The target is a Tll0287-like domain-containing protein from Cytophagales.

Target sequence: MMKKIIYISIILPFVFSCNSNEKISKDIFEEVNKSMEVKKLSEVEILDEAMAWGEEISSEAQNQLISALQKAIEEKGISEAVEYCNIEAIPMVQELSTKHKVTIKRASFAYRNPTDKPSEDEAAILDAYAYNAENDIKNEPNIQKLENGEILLYTKAIQIPNSFCLNCHGKEGIDISEETLGKIDRLYPDDKAKGHKIGDLRGMWSIKIPKSEVIKRL

Starting minibinder: MTEAEELKELFFSLLDELEAMRGSKRKLIQIFQSQQARLKSIDLTEEQSDEIKAALDKAIAATGDEDLKFIYEQLYYSLFVRQEKAAAQ

Co-folded model of the target and the binder:
């Protein structure tokens, strides 16, 4: 005598669930699309603020360095001002970094100070900026995500704007005086920042901005 | 081909190029940076905007590559957020 309790119809509530859940699946899909739209706008607002803040910080840093360099040249001359970049620029950048709660660096493949050597993330951006400069494509500020999005890296290209910069970055024996060259070679034995022309990519401002600090400013 | 169709073709060609470079952050940055000036000059019709937003939304949802996803978010900013702010001012 066979004892069988087999209810195939009971086991098939799975088919019921698929059919009755089609409307719910459409509702969930629409809700996911709305959520993605809101999230996308939030990320874009963070990008916009990081761009604006990075421009503010890089402009402040550039203005302070240029003002201090001009003063050193007026008081001591071009050759003596080379020592300014070795002694004074690092503390100034560190002070601004502390003030804004960010990390500020001038990154360059053609670094004068070895501390300006680019990281791999910075190198990728400098390659793009160098390509654009060589091909007469305008360089724009850039944002990249680092550390799983916890850090926003703001970058702004630095290109040689005029012949005045060539006094320290131009061609040896043509743009750079013997006196200035002697000081560069003594202070920066591994210097790579000579032979530039107007328009050349000199480097970039590289500003690591904690995402949490950007959000506080929204 | 109209100017509007050329711009839409440029955008979808850019998406294909970016997808092909998935996994190479250096190449993604290079491609995006080389097109920034053209992206800033794009003037889209409402229909083109809707098509491109839908394509970006789909691309963002489909990708597991965080670098590529961030590039798509930057494209959205350049095309729709920056331009809307400029028009409102």
């Amino acid at each position: 005598m066979m004892k069988k309790i087999i209810y195939i119809s009971i086991i098939l509530p799975f088919v019921f669930s698929c059919n009755s859940n089609e409307k719910i699946s459409k509702d969930i899909f629409e809700e996911v699309n709305k959520s993605m739209e809101v999230k996308k706008l939030s990320e874009v607002e963070i990008l916009d603020e990081a761009m604006a803040w990075g421009e503010e910080i890089s402009s402040e840093a550039q203005n302070q360095l240029i003002s201090a360099l001009q003063k050193a040249i007026e008081e001591k001359g071009i050759s003596e001002a080379v020592e300014y970049c070795n002694i004074e620029a690092i503390p100034m950048v560190q002070e601004l970094s502390t003030k804004h709660k960010v990390t500020i660096k001038r990154a360059s493949f053609a670094y004068r100070n070895p501390t300006d050597k680019p990281s791999e993330d910075e190198a990728a951006i400098l390659d793009a900026y160098a390509y654009n400069a060589e091909n007469d494509i305008k360089n724009e500020p850039n944002i990249q995500k680092l550390e799983n999005g916890e850090i926003l890296l703001y970058t702004k290209a630095i290109q040689i704007p005029n012949s005045f910069c060539l006094n320290c970055h131009g061609k040896e024996g043509i743009d750079i005086s013997e006196e200035t060259l002697g000081k560069i070679d003594r202070l920066y034995p591994d210097d790579k920042a000579k032979g530039h022309k107007i328009g050349d990519l000199r480097g970039m401002w590289s500003i690591k901005i904690p995402k949490s600090e950007v959000i506080k400013r929204l | 081909m109209t100017e509007a169709e050329e711009l839409k073709e440029l955008f979808f060609s850019l998406l294909d190029e970016l997808e092909a470079m998935r996994g190479s952050k250096r190449k993604l940055i290079q491609i995006f940076q080389s097109q920034q000036a053209r992206l800033k000059s794009i003037d889209l019709t409402e229909e083109q905007s809707d098509e491109i937003k839908a394509a970006l939304d789909k691309a963002i949802a489909a990708t597991g590559d965080e670098d590529l996803k961030f590039i798509y978010e930057q494209l959205y900013y350049s095309l729709f957020v920056r331009q809307e702010k400029a028009a409102a001012q």

Every structure here is a prediction, and every verdict on binding is computed from those structures, not measured.

The first substitution is F70H, in the binder's fourth helix, where Phe70 rests against the target's Leu47, Ile143, Gln144 and Lys145. The variant is predicted to bind better and becomes the incumbent, the design on which further substitutions are made. Histidine keeps the same neighbours and adds a hydrogen bond to the Ile143 backbone. A ring with polar nitrogens probably suits this target strand because it can both pack and bond.

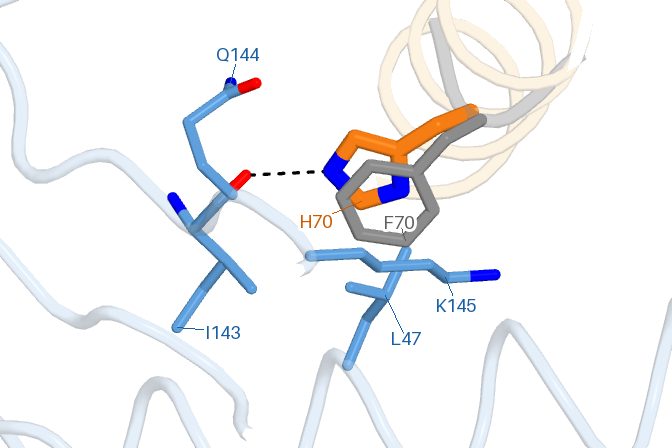
F70H, with the old side chain in gray, the new one in orange, and target residues Leu47, Ile143, Gln144 and Lys145 in blue. Throughout, dashed lines are the polar contacts of just the one model drawn; only those that persist from model to model count as bonds in the text.

In the binder's second helix, Q33E changes a glutamine that touches the target's Ala128 and Tyr129 and hydrogen-bonds to Asn132, Asn142 and the Glu140 backbone. Predicted binding is far worse. The variant cannot be placed reliably on the target, so its contacts are unknown. Glutamate lacks the amide's hydrogen-bond donor and would bring negative charge near Glu140, either of which could be responsible.

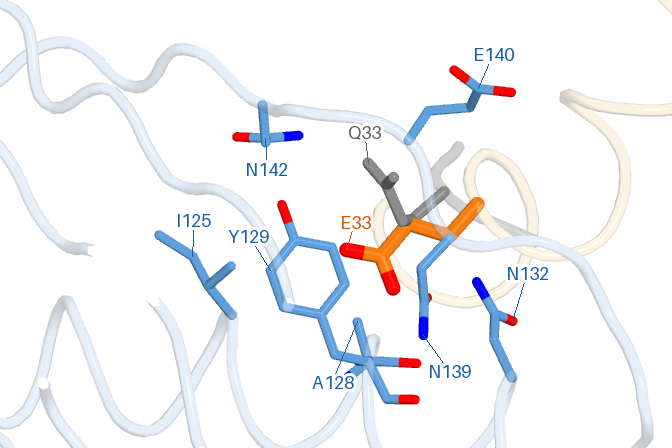
Q33E laid onto the earlier pose, with target residues including Ala128, Tyr129, Asn132, Glu140 and Asn142.

H70M replaces the binder histidine that lies against the target's Leu47 and Ile143 to Lys145. This variant is far inferior by the score, and His70 stays. Methionine still touches the strand but loses Leu47 and the bond to the Ile143 backbone, suggesting that a flexible, greasy chain is a poor substitute for a polar ring.

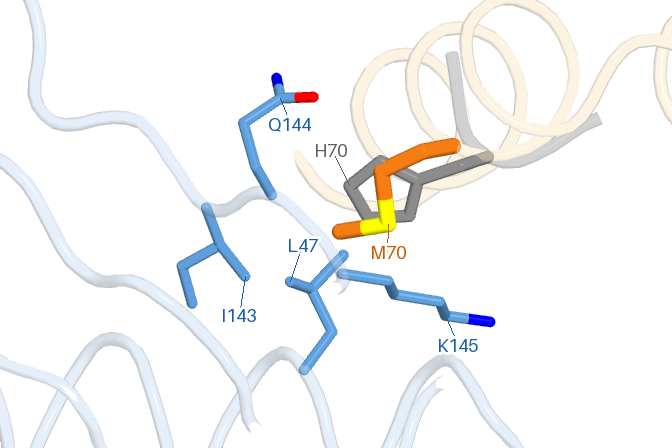
H70M beside target residues Leu47, Ile143, Gln144 and Lys145.

A37I enlarges an alanine in the binder's second helix that only grazes the target's Lys138 and Glu140. The variant is predicted to bind much worse. No dependable complex emerges; perhaps a branched, hydrophobic side chain crowds this charged target loop.

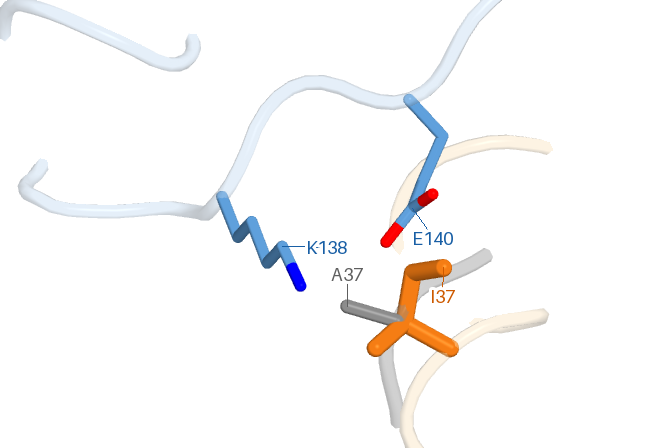
A37I laid onto the earlier pose, near target residues Lys138 and Glu140.

Y77F removes the hydroxyl from Tyr77, in the binder's fourth helix, which contacts the target's Val44, Asp48 and Met51 and hydrogen-bonds to Asp48. By the score, the result is inferior to the incumbent. Phenylalanine sits against Leu47, Asp48 and Met51, but has no donor to offer the aspartate, which is the likely cost.

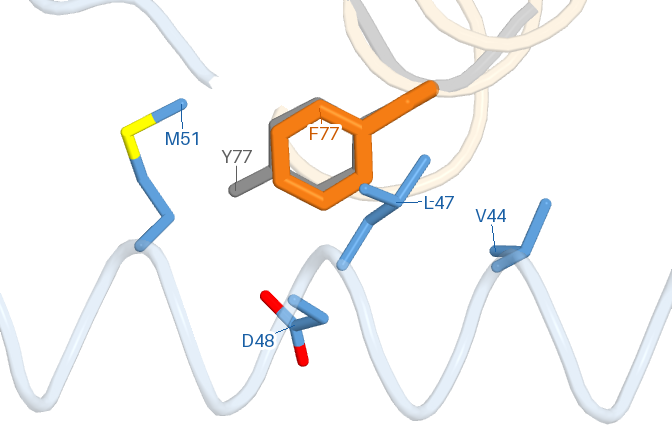
Y77F with target residues Val44, Leu47, Asp48 and Met51.

Arg26, in the binder's second helix, leans on the target's Ala124 and forms a salt bridge with Asp127. With R26M, the design is predicted to bind far worse. Methionine keeps the Ala124 contact but cannot pair with the acid, and the binder's Gln33 also loses its bond to the target's Asn142. The positive charge appears to matter here.

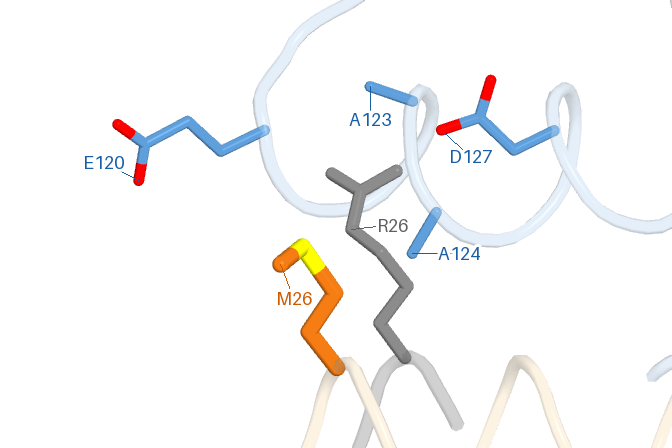
R26M with target residues Glu120, Ala123, Ala124 and Asp127.

E73F swaps out a glutamate in the binder's fourth helix that forms a salt bridge with the target's Lys145 but also presses against the like-charged Glu43. The variant is superior by the score and takes over as incumbent. Phenylalanine lies against the target's Lys40 and Glu43, whose hydrocarbon stems can support a ring. Relief from repulsion, together with this packing, seems to outweigh losing both the Lys145 bridge and another between binder Lys25 and target Asp121.

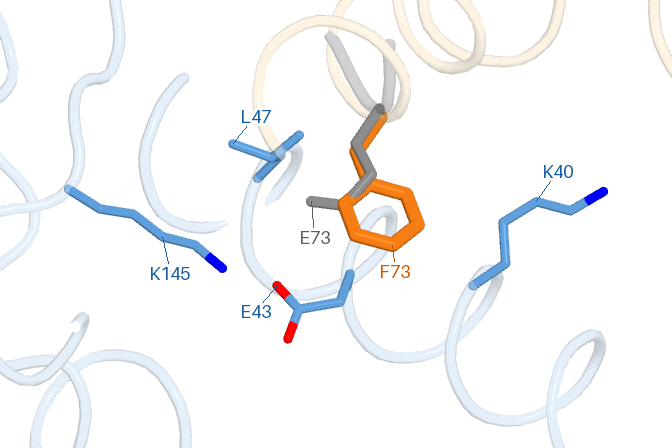
E73F among target residues Lys40, Glu43, Leu47 and Lys145.

Q36K puts a positive charge in the binder's second helix, where Gln36 touches the target's Glu140. Predicted binding is about the same, so the incumbent stands. Lysine keeps that contact and hydrogen-bonds to the target's Pro141 backbone. It forms no salt bridge with Glu140, which may be why the charge brings no clear benefit.

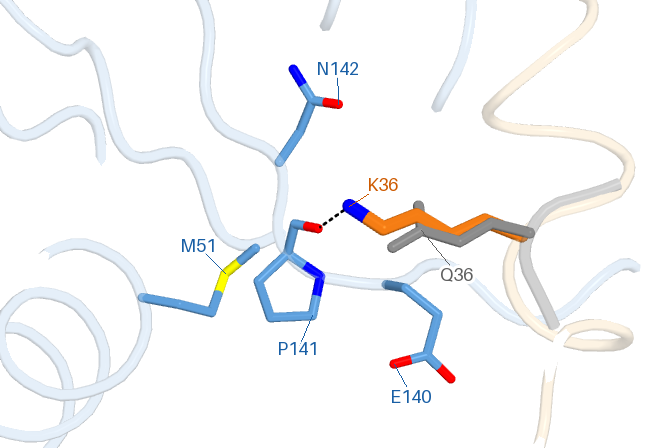
Q36K with target residues Met51, Glu140, Pro141 and Asn142.

I29H introduces a polar ring in the same binder helix, where Ile29 nestles against the target's Ile125 and Gln144. The variant is level with the incumbent by the score and is not kept. Histidine retains both contacts and hydrogen-bonds to the target's Asn142. That bond may merely repay the cost of taking a polar group out of water.

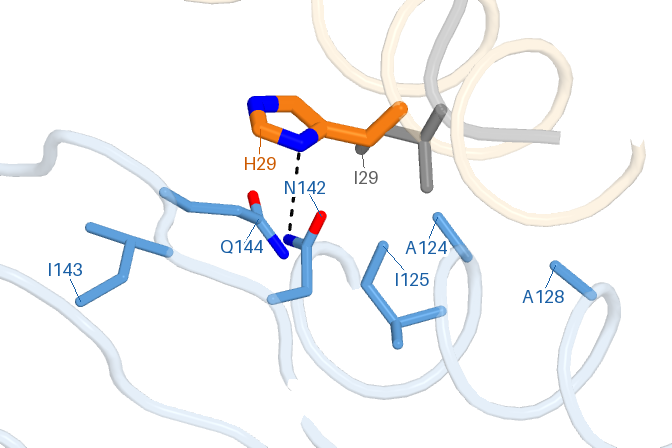
I29H with target residues including Ile125, Asn142 and Gln144.

Next door, Q30M alters a binder glutamine that only brushes the target's Ala128 and Tyr131. This variant is predicted to bind far worse. Its position on the target is uncertain, and the glutamine's sparse contacts do not explain so large a drop.

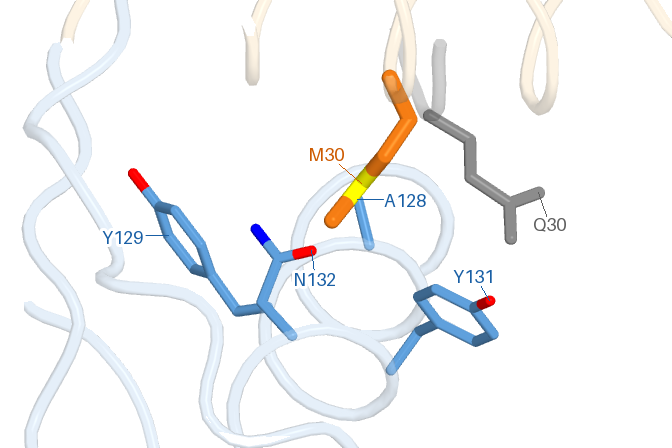
Q30M laid onto the earlier pose, near target residues Ala128, Tyr129, Tyr131 and Asn132.

Y77W places a larger ring where the binder's Tyr77 meets the target's Val44 and Met51 and hydrogen-bonds to Asp48. The design is predicted to bind better, making it the new incumbent. Tryptophan preserves those contacts, including the bond, and reaches the target's Leu47 too. Nearby, binder Phe73 gains contact with target Val44, while binder Lys85 loses its salt bridge to Asp48. Set beside the phenylalanine result, this suggests that the site favors a broad ring carrying a hydrogen-bond donor.

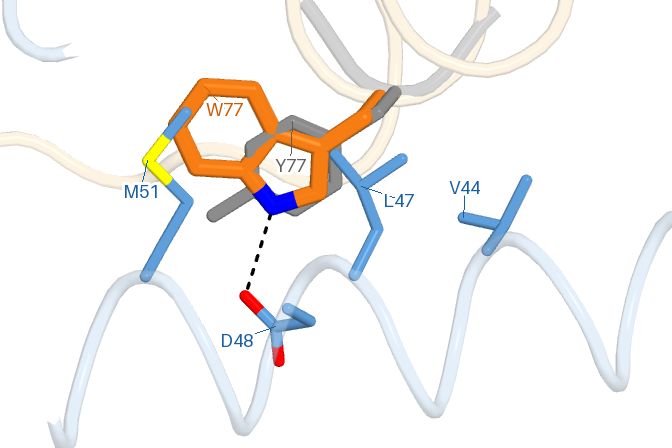
Y77W with target residues Val44, Leu47, Asp48 and Met51.

I29F exchanges the binder isoleucine against the target's Ile125 and Gln144 for a bulkier aromatic residue. It proves inferior by the score. Phenylalanine additionally touches the target's Ala128 and Asn142, but binder His70 loses contact with Gln144. The ring may be large enough to disturb the neighbouring fit, so touching more of the target need not help.

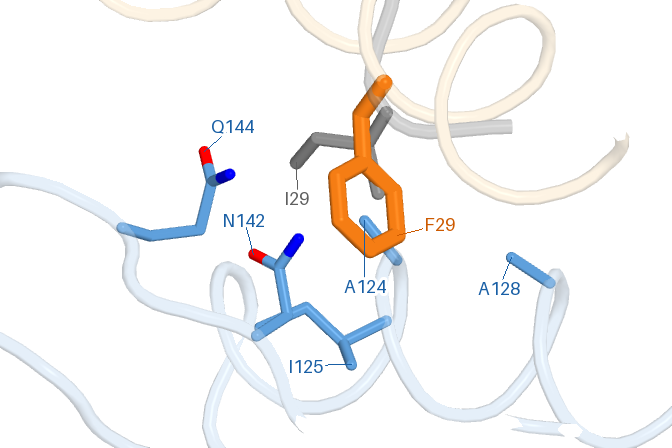
I29F among target residues Ala124, Ile125, Ala128, Asn142 and Gln144.

K85Q neutralizes a lysine in the binder's tail, which now makes only glancing contact with the target's Glu55. Predicted binding is essentially unchanged, and the incumbent remains. Glutamine finds no lasting partner, and the lysine probably had little to lose.

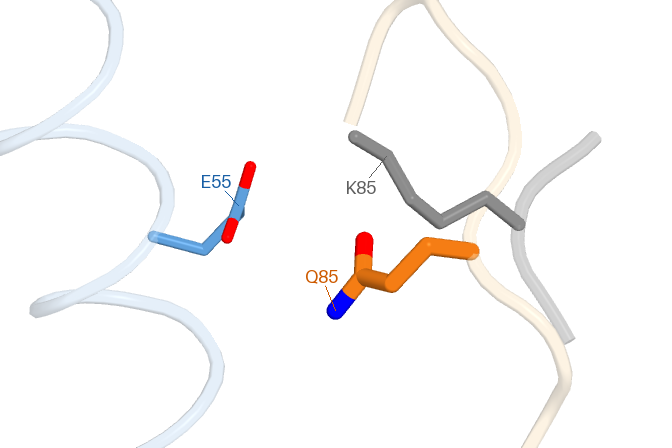
K85Q near target residue Glu55.

K85H puts a ring in place of that same binder lysine at the fringe of the target's Glu55. By the score it is roughly a tie, so Lys85 stays. Histidine rests on the target's Asp48 and hydrogen-bonds to it, but contacts from a presumably mobile tail may be worth little.

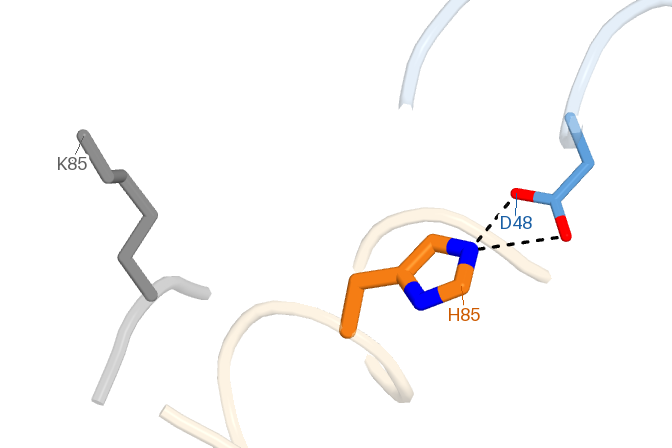
K85H beside target residue Asp48, with the old binder laid onto the new pose.

R26K shortens the binder side chain that touches the target's Ala124 and pairs with Asp127. The variant is predicted to bind about as well as the incumbent, which keeps its place. Lysine maintains both the contact and the salt bridge. Given the methionine result, charge seems more important here than arginine's particular shape.

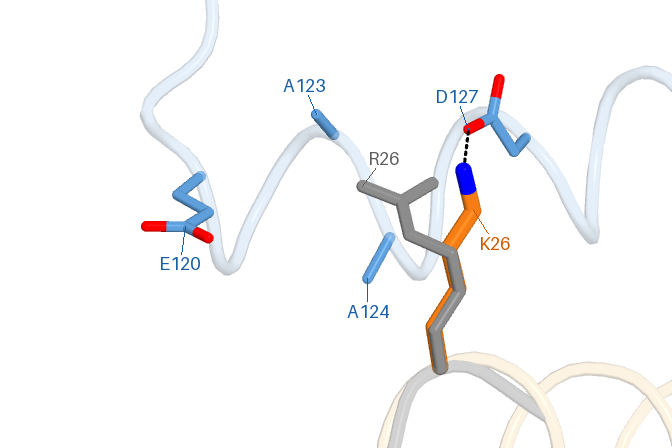
R26K with target residues Glu120, Ala123, Ala124 and Asp127.

I29M trades the binder's branched isoleucine, against the target's Ile125 and Gln144, for a flexible chain. The result is comparable by the score and is not carried forward. Methionine keeps Gln144 and shifts from Ile125 to Ala124. Binder Lys25 gains a hydrogen bond to target Gln144 while binder Gln33 loses its bond to target Asn142, changes that plausibly cancel.

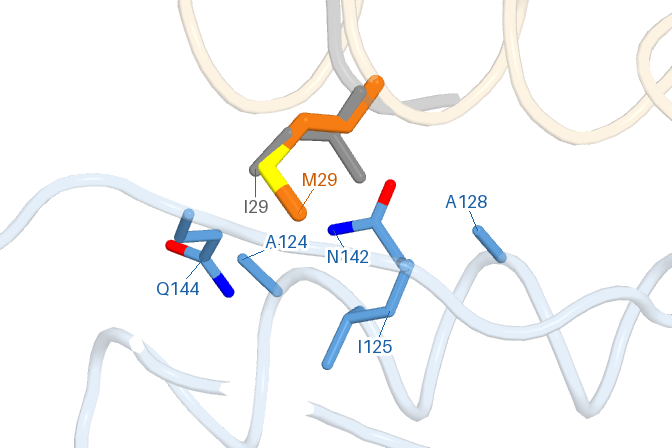
I29M among target residues Ala124, Ile125, Ala128, Asn142 and Gln144.

The best design overall is F70H/E73F/Y77W, which is predicted to bind far better than the start and has a confidently modelled interface.

Final sequence: MTEAEELKELFFSLLDELEAMRGSKRKLIQIFQSQQARLKSIDLTEEQSDEIKAALDKAIAATGDEDLKHIYFQLYWSLFVRQEKAAAQ

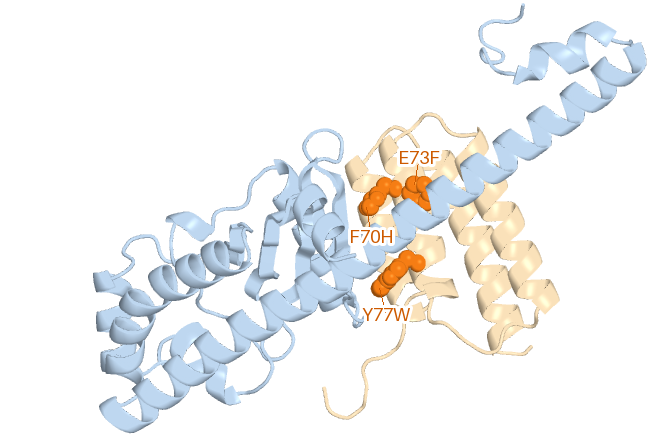
The whole final complex, with the target in pale blue, the binder in pale orange and the F70H/E73F/Y77W side chains as orange spheres.

The predictions favor a binder that grips this target mainly with its second and fourth helices. On the fourth, they favor rings matched to their surroundings: histidine at 70 to bond with the target's Ile143 backbone, phenylalanine at 73 against the target's Lys40, Glu43 and Val44, and tryptophan at 77 to cover the target's Val44, Leu47 and Met51 while bonding to Asp48. On the second, they favor a positive charge at 26 for the target's Asp127, and glutamine at 33 for hydrogen bonds around the target's Glu140 and Asn142. Binder position 29 accepts isoleucine, methionine or histidine, and positions 36 and 85 tolerate the polar replacements tried.

The predictions argue against acids at binder positions 33 and 73, both close to target glutamates, and against side chains that cannot donate a hydrogen bond at 70 and 77. They also disfavor methionine at 26 or 30, phenylalanine at 29 and isoleucine at 37. Extra hydrophobic surface appears to pay against the target helix running from Lys40 to Met51, whereas the binder's second helix fares best in the models with its polar contacts and small Ala37 intact.